# Antibody variants against a bacterial GIY-YIG domain-containing protein

The target is a bacterial GIY-YIG domain-containing protein with the sequence: MKEPAIYILTNPSHSTLYIGVTSNLAQRIDQHKKKLCNGFSRKYNCTKLVYFESFETMYEAICREKQLKSGSRKKKIQLIEGLNPNWDDLSTLSLS

The starting antibody Fv, with its heavy chain (HC) and light chain (LC) each numbered sequentially, is: VH: QVQLQESGPGLVKPSETLSLTCTVSGFSVYFYDLHWVRQAPGKGLEWLGVIGRFGKTRYNTPFTSRLTISVDTSKNQFSLKLSSVTAADTAVYYCAREQTEAFDHWGQGTLVTVSS VL: EIVLTQSPDFQSVTPKEKVTITCRASQSVGSYLHWYQQKPDQSPKLLIKHASTLQSGIPSRFSGSGSGTDFTLTINSLEAEDAATYYCQQTYSYPLTFGQGTKLEIK

Predicted complex (target, then binder):
Amino acid sequence: MKEPAIYILTNPSHSTLYIGVTSNLAQRIDQHKKKLCNGFSRKYNCTKLVYFESFETMYEAICREKQLKSGSRKKKIQLIEGLNPNWDDLSTLSLS
Amino acid sequence: QVQLQESGPGLVKPSETLSLTCTVSGFSVYFYDLHWVRQAPGKGLEWLGVIGRFGKTRYNTPFTSRLTISVDTSKNQFSLKLSSVTAADTAVYYCAREQTEAFDHWGQGTLVTVSS
Amino acid sequence: EIVLTQSPDFQSVTPKEKVTITCRASQSVGSYLHWYQQKPDQSPKLLIKHASTLQSGIPSRFSGSGSGTDFTLTINSLEAEDAATYYCQQTYSYPLTFGQGTKLEIK
Repeated sequence: MKEPAIYILTNPSHSTLYIGVTSNLAQRIDQHKKKLCNGFSRKYNCTKLVYFESFETMYEAICREKQLKSGSRKKKIQLIEGLNPNWDDLSTLSLS
Repeated sequence: QVQLQESGPGLVKPSETLSLTCTVSGFSVYFYDLHWVRQAPGKGLEWLGVIGRFGKTRYNTPFTSRLTISVDTSKNQFSLKLSSVTAADTAVYYCAREQTEAFDHWGQGTLVTVSS
Repeated sequence: EIVLTQSPDFQSVTPKEKVTITCRASQSVGSYLHWYQQKPDQSPKLLIKHASTLQSGIPSRFSGSGSGTDFTLTINSLEAEDAATYYCQQTYSYPLTFGQGTKLEIK
């Protein structure tokens, strides 16, 4: 099942927040679990998945990505901590 | 097509537990934050709580000791239990799906009356 | 907790006229303010998300504006089917809260 989504990655100290977009959330999370994602996440040690939102279309996901990228770090932290207050790595959870 | 539908008993006695189930289709409960909202007769909307992606929950402050929201991904359902009910808990109960922080799809609502 | 106060509570309006409903937040919610329409005996329906973004399938006569603490829902040429109660909602912080509602009736 394809699932357009945005997601937030962070490093171990939670000092860097990376916002990404994908056309297939389940595949992206599986790639992350298997360490098949590289580039930015490996270069900046942003491998911890702490937040995601699903959409019906890539257009909506891209619009949300732009909104969050232009928004404050405070709001991003509020989104993460609303339902993930311990900053757990969500990539260790099953998606099907 | 996205659909949500509430089900459960319409009448509950005071001090007992109100229990409702929301059955969804057209999307997986696993990927979305799912909310319960209620509306007392003639009154406004009151947010009760959310079960988020991966089963994490958040409850509105007055309900933290009485409210449990849970999810059953194998049945594509999520549920509400509200313990120790009184007449003040009489309301129409809605389940809703969140997308980008807004509630884009709602169930039809089910009236629950608390009466002896 | 962020309190949302809508104005007016009730308005009786003539078709084709412009209607304005306001929502004031007790503290800043940025743009995380949404508008819903609820017709009698029906579920709420999302109209506007994030202060000004029109939800897919909603007529263009509906628009929203504002940020921070002051928000406005506008219906530019009211139609009979728009008779309903309108709610604002903030999602800036938990607990999520709704305004008290604004009921529109058609003369």

All structures and binding effects described here are computed, and none has been measured experimentally.

## The heavy-chain loops

The first variant combines HC R53F, R97K and T100Y, and its predicted binding is reduced relative to the starting design. Neither antibody can be placed reliably on the target, so contacts cannot explain the difference. The starting design remains the reference, the best design so far and the one on which the next variant is built.

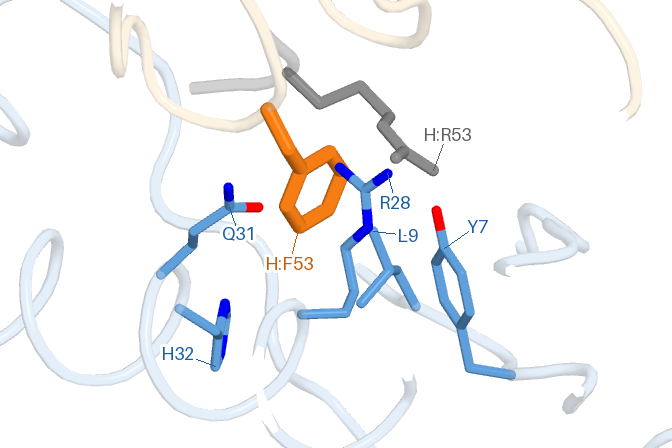
HC R53F, with the old side chain in gray, the new one in orange, and target Tyr7, Leu9, Arg28, Gln31 and His32 in blue. Throughout, dashed lines are the polar contacts of just the one model drawn; the description keeps to bonds found in a majority of the models.

HC Y30V with D33Y is expected to help greatly, and this variant becomes the reference. The complex now has a well-defined arrangement, in which HC Tyr33 hydrogen-bonds to the backbone of target Phe52 and lies against target Leu83. HC Val30 makes no consistent contact. Removing a charge beside a hydrophobic patch is a plausible cause, although the two mutations are not tested separately.

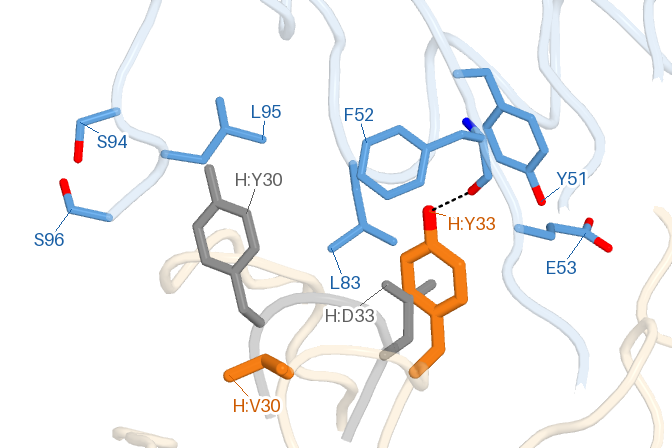
HC Y30V and D33Y, with target Tyr51, Phe52, Glu53, Leu83 and Leu95.

## CDR-H2 and the two CDR3 loops

Combining HC R53I and E101Q with LC Y92Q sharply reduces predicted binding. In the reference, HC Arg53 forms a salt bridge with target Glu3, HC Glu101 pairs with target Arg64 and Lys75, and LC Tyr92 rests on target Lys75 and Gln78. The variant has no reliable binding mode. A neutral glutamine cannot keep the salt bridges of HC Glu101, which may contribute to the loss.

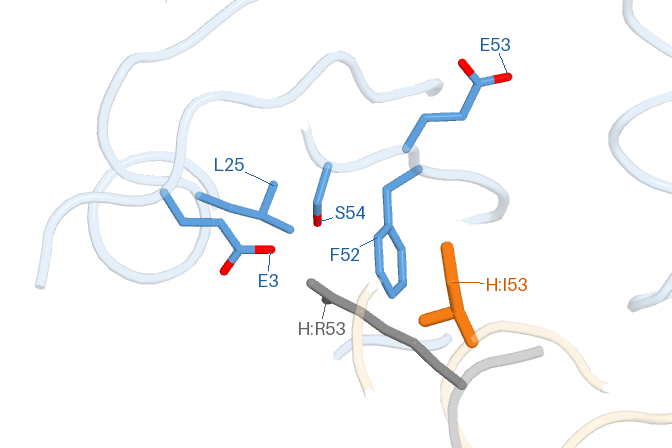
HC R53I, with target Glu3, Leu25, Phe52 and Ser54.

HC K56D with LC Y92P is expected to hurt considerably, and leaves the antibody's placement uncertain. HC Lys56 normally touches target Leu83 and pairs with target Asp88, which an aspartate would probably repel. Proline could also distort the LC backbone where it hydrogen-bonds to target Lys75. Either mutation or both may be responsible.

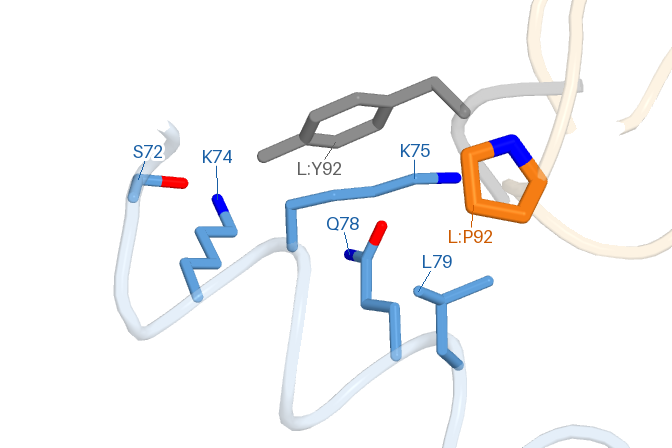
LC Y92P, with target Lys74, Lys75, Gln78 and Leu79.

With HC F54L, predicted binding is essentially unchanged, and the reference keeps phenylalanine. HC Phe54 contacts target Leu95, whereas leucine meets target Leu90 and Leu93. Nearby, HC Phe31 picks up target Leu95, and HC Arg53 loses its salt bridge. This leucine-rich surface appears to accept either hydrophobic side chain.

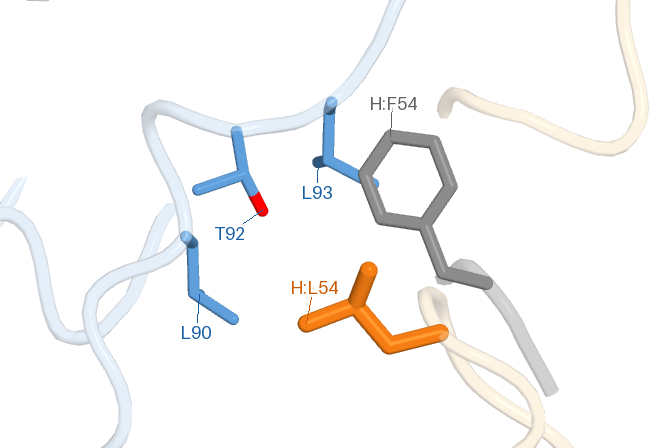
HC F54L, with target Leu90, Thr92 and Leu93.

HC T100E greatly reduces predicted binding. The threonine sits against target Phe55 and Arg64, and no dependable complex emerges with glutamate. An acid might seem a good partner for the arginine, but target Glu53 and Glu60 are also nearby, so repulsion or the longer side chain may outweigh any attraction.

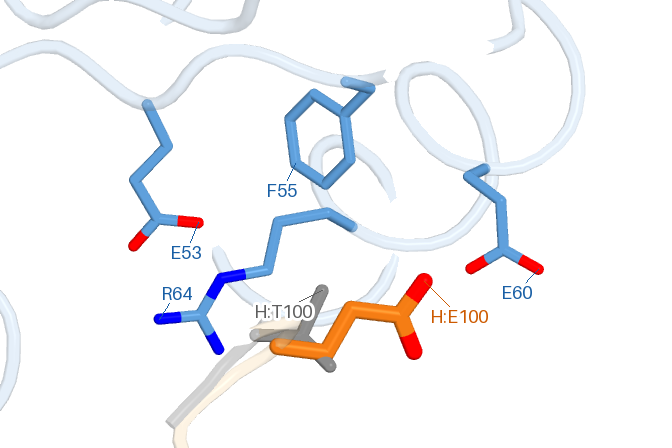
HC T100E, with target Glu53, Phe55, Glu60 and Arg64.

The pair HC V50L and F54A is expected to hurt markedly. HC Val50 and Phe54 contact target Leu83 and Leu95, respectively, while the variant finds no convincing position. Leucine may crowd the first site and alanine may leave the second underfilled, but their effects cannot be separated.

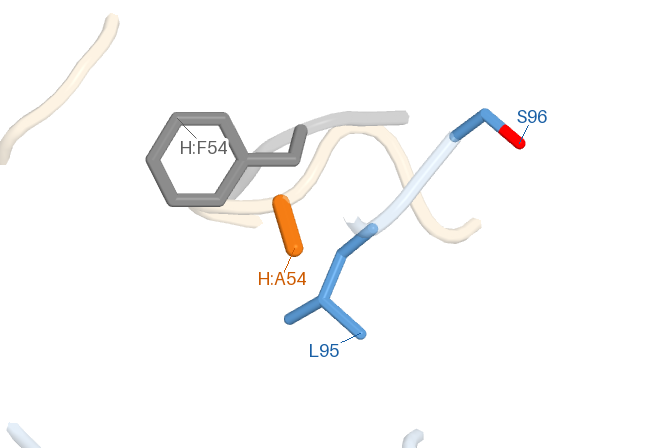
HC F54A, with target Leu95 and Ser96.

HC R53L improves predicted binding and is carried forward. Arginine's salt bridge to target Glu3 and hydrogen bond to target Ser54 disappear, while leucine keeps the contact with target Phe52 and adds Leu90. HC Phe31, Tyr32 and Tyr33 also gain contacts, with target Leu25, Ser54 and Glu53, respectively. Leucine seems to let both loops settle more closely. Hydrophobicity is no guarantee, however: the variants with phenylalanine or isoleucine here fare worse, whether through side-chain shape or their accompanying mutations.

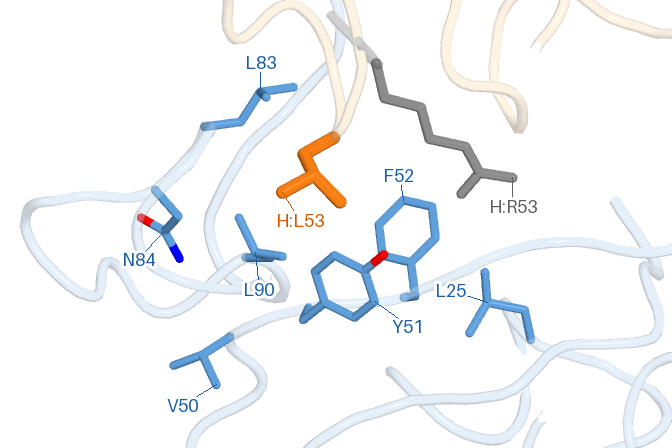
HC R53L, with target Leu25, Tyr51, Phe52, Leu83 and Leu90.

For HC I51P, predicted binding is much reduced. Isoleucine only grazes target Leu83, and proline has no stable contact, so the effect is probably indirect. Although some contacts form elsewhere, HC Phe54 loses target Phe52 and Leu95, and HC Glu98 approaches the like-charged target Glu53. Proline may alter the backbone that positions CDR-H2.

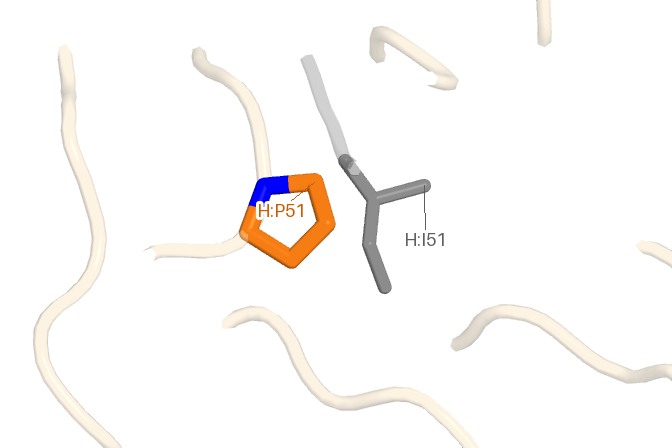
HC I51P, with no target residue close enough to be drawn.

## The CDR1 loops and the surface around target Lys75

HC F31E is expected to hurt substantially, and the model no longer settles on a binding mode. HC Phe31 lies on target Glu3 and Leu25, with its backbone hydrogen-bonded to target Ser54. Glutamate would remove the aromatic surface and bring a negative charge toward target Glu3, both likely penalties.

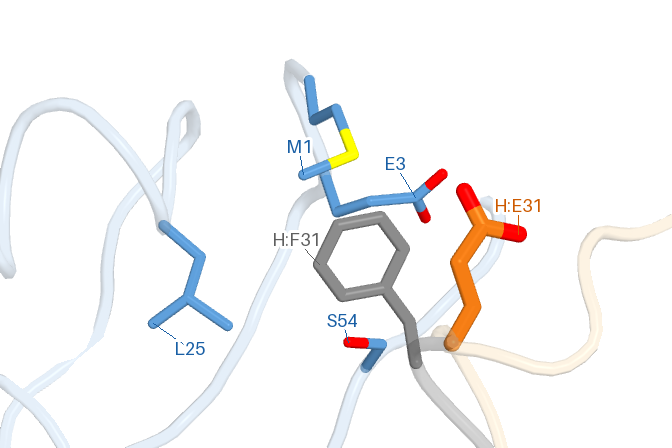
HC F31E, with target Met1, Glu3, Leu25 and Ser54.

LC Y92D is expected to help, and it joins the reference. Tyrosine packs against target Lys75 and Gln78 and makes a backbone hydrogen bond to the lysine, whereas aspartate only brushes them. Direct contacts therefore do not explain the gain. Longer-range attraction to target Lys74 and Lys75 is one possibility.

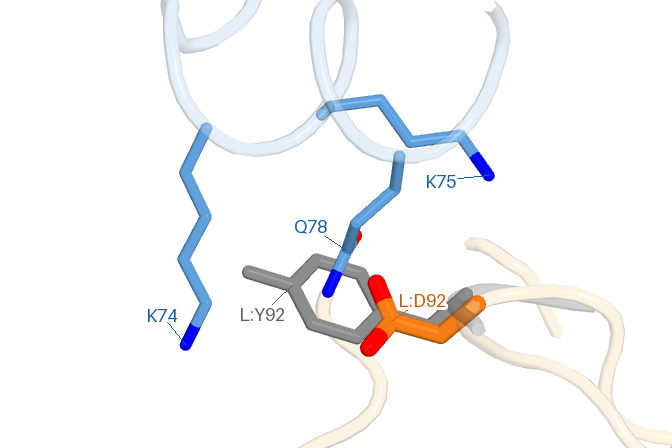
LC Y92D, with target Lys74, Lys75 and Gln78.

When HC I51L accompanies LC D92Q, predicted binding falls steeply. LC Gln92 gains a hydrogen bond to target Gln78 but lacks the negative charge. HC Leu51 loses the marginal contact with target Leu83, HC Tyr33 stops packing against target Tyr51 and Phe52, and HC Phe54 leaves target Ile29. The lost charge, the disturbed packing or both may outweigh the new bond.

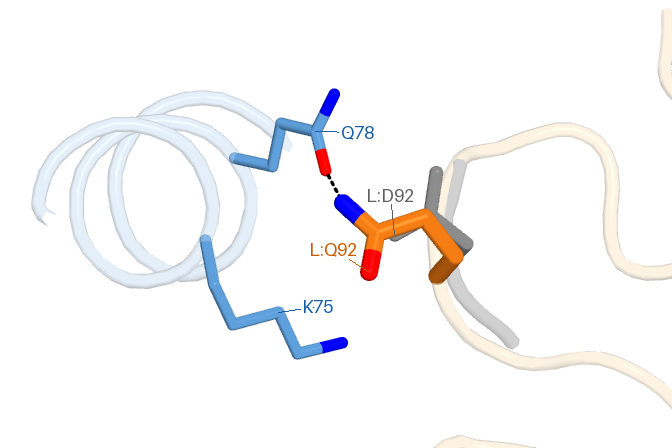
LC D92Q, with target Lys75 and Gln78.

Together, HC V30Y, HC Y33M and LC Y32D improve predicted binding, and all three enter the reference. The restored HC Tyr30 reaches target Leu95, where valine had no steady partner. HC Met33 retains target Tyr51 and Leu83 but gives up Phe52 and Glu53, including the backbone hydrogen bond, which thus appears dispensable. LC Asp32 lies against target Lys75 as the tyrosine did and adds a salt bridge, although LC Thr91 loses its backbone hydrogen bond to that lysine. The new charge pair is an appealing explanation, but the gain belongs to the combination.

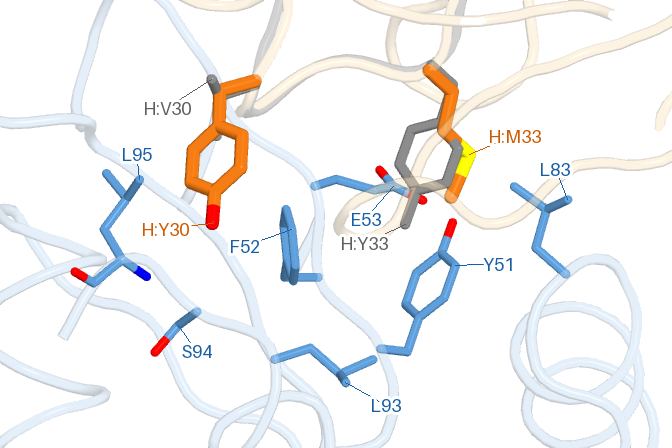
HC Y33M and V30Y, with target Tyr51, Phe52, Leu83 and Leu95.

## The target Leu83 patch and its surroundings

A variant carrying HC K56W, T100D and E101W shows greatly reduced predicted binding and cannot be positioned with confidence. The tryptophans remove the charges that link HC Lys56 to target Asp88 and HC Glu101 to target Arg64 and Lys75. HC Asp100 again puts an acid where threonine meets target Phe55 and Arg64. Any of these changes could be costly.

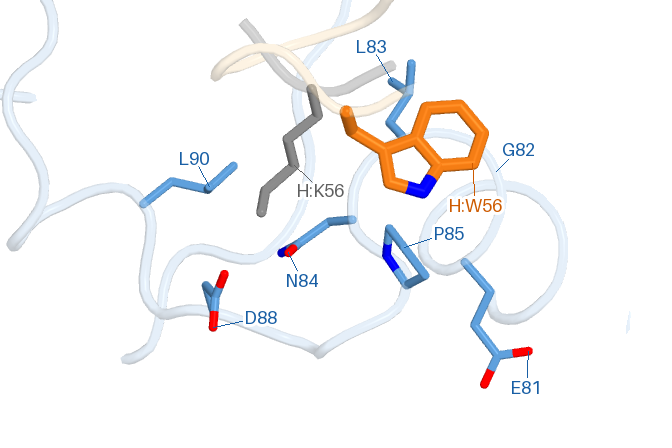
HC K56W, with target Leu83, Asn84, Asp88 and Leu90.

HC V50F is expected to hurt severely. Valine fits against target Leu83, whereas phenylalanine yields no trustworthy complex. Like the earlier variant containing HC V50L, this suggests that there is little room for a larger side chain.

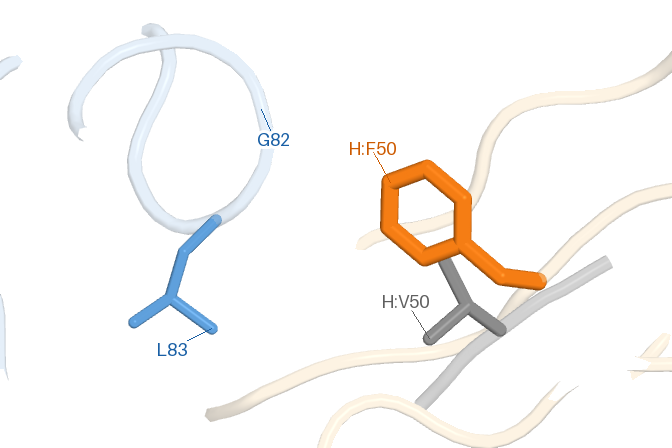
HC V50F, with target Gly82 and Leu83.

HC Y30I leaves predicted binding about the same, so tyrosine stays. Both side chains contact target Leu95, which suggests that nonpolar surface is sufficient here and that the ring and hydroxyl add little.

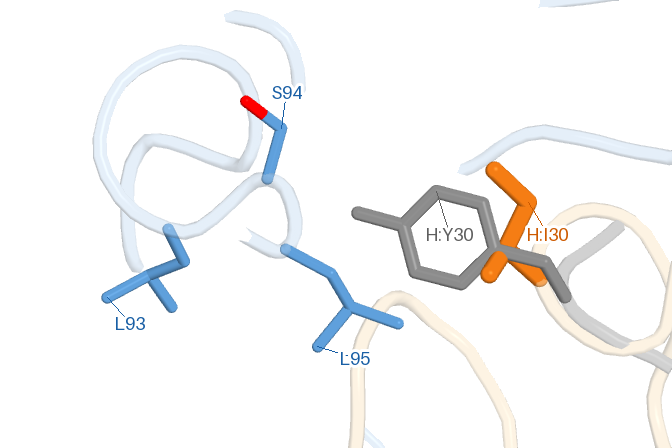
HC Y30I, with target Leu93, Ser94 and Leu95.

With HC G52A and R58Y, predicted binding is strongly reduced, and the antibody's orientation becomes uncertain. HC Gly52 lies just within reach of target Leu83, and HC Arg58 hydrogen-bonds to the backbone of target Gly82. An added methyl group may obstruct this close approach, and tyrosine may fail to replace the bond, but neither mutation is tested alone.

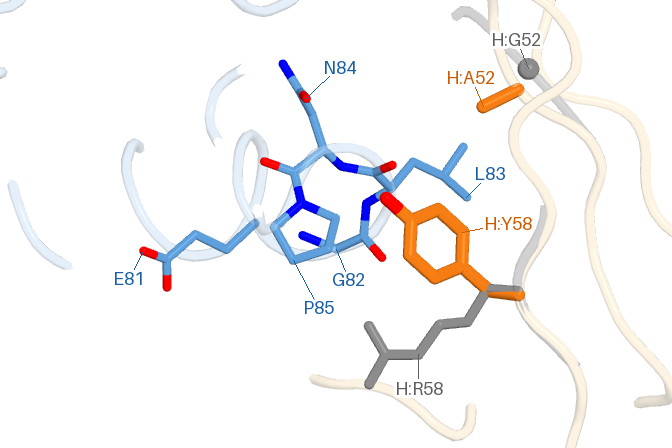
HC R58Y and G52A, with target Glu81, Gly82, Leu83 and Asn84.

## The interface as a whole

The best design differs from the start by HC D33M, HC R53L, LC Y32D and LC Y92D. Its predicted binding is greatly improved, and its interface is modelled with confidence.

Its sequence is: VH: QVQLQESGPGLVKPSETLSLTCTVSGFSVYFYMLHWVRQAPGKGLEWLGVIGLFGKTRYNTPFTSRLTISVDTSKNQFSLKLSSVTAADTAVYYCAREQTEAFDHWGQGTLVTVSS VL: EIVLTQSPDFQSVTPKEKVTITCRASQSVGSDLHWYQQKPDQSPKLLIKHASTLQSGIPSRFSGSGSGTDFTLTINSLEAEDAATYYCQQTDSYPLTFGQGTKLEIK

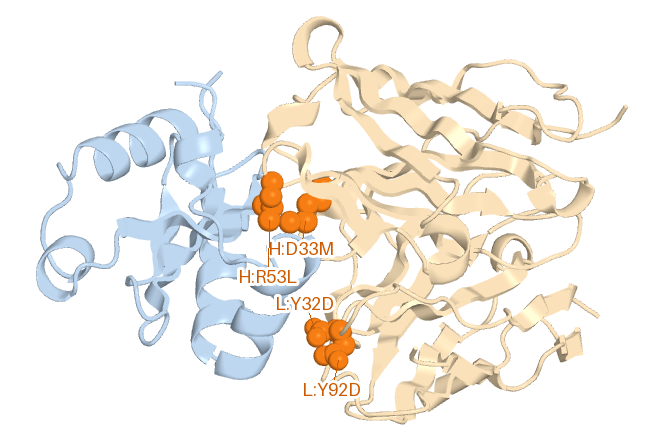
The whole final complex, with the target in pale blue, the antibody in pale orange, and side chains that differ from the start as orange spheres.

The predictions favor a hydrophobic center over target Tyr51, Phe52, Leu83 and Leu90. It is covered by methionine or tyrosine at HC 33, a compact valine at HC 50, leucine at HC 53, and phenylalanine or leucine at HC 54. Alongside, HC Phe31 meets target Leu25, and tyrosine or isoleucine at HC 30 meets target Leu95.

Around this center, they favor complementary charges: HC Lys56 opposite target Asp88, HC Arg97 opposite target Glu56, HC Glu101 between target Arg64 and Lys75, and aspartates at LC 32 and 92 near target Lys75. HC Arg58 and Gln99 add hydrogen bonds to the target backbone. Support for most of these polar residues comes from modelled contacts or combined mutations, so their individual value is less certain.

The predictions argue against acids at HC 31 and 100, extra bulk at HC 50, and proline at HC 51. More tentatively, they favor preserving the salt bridges and keeping HC Ile51 and Gly52, which scarcely touch the target but may hold CDR-H2 in shape.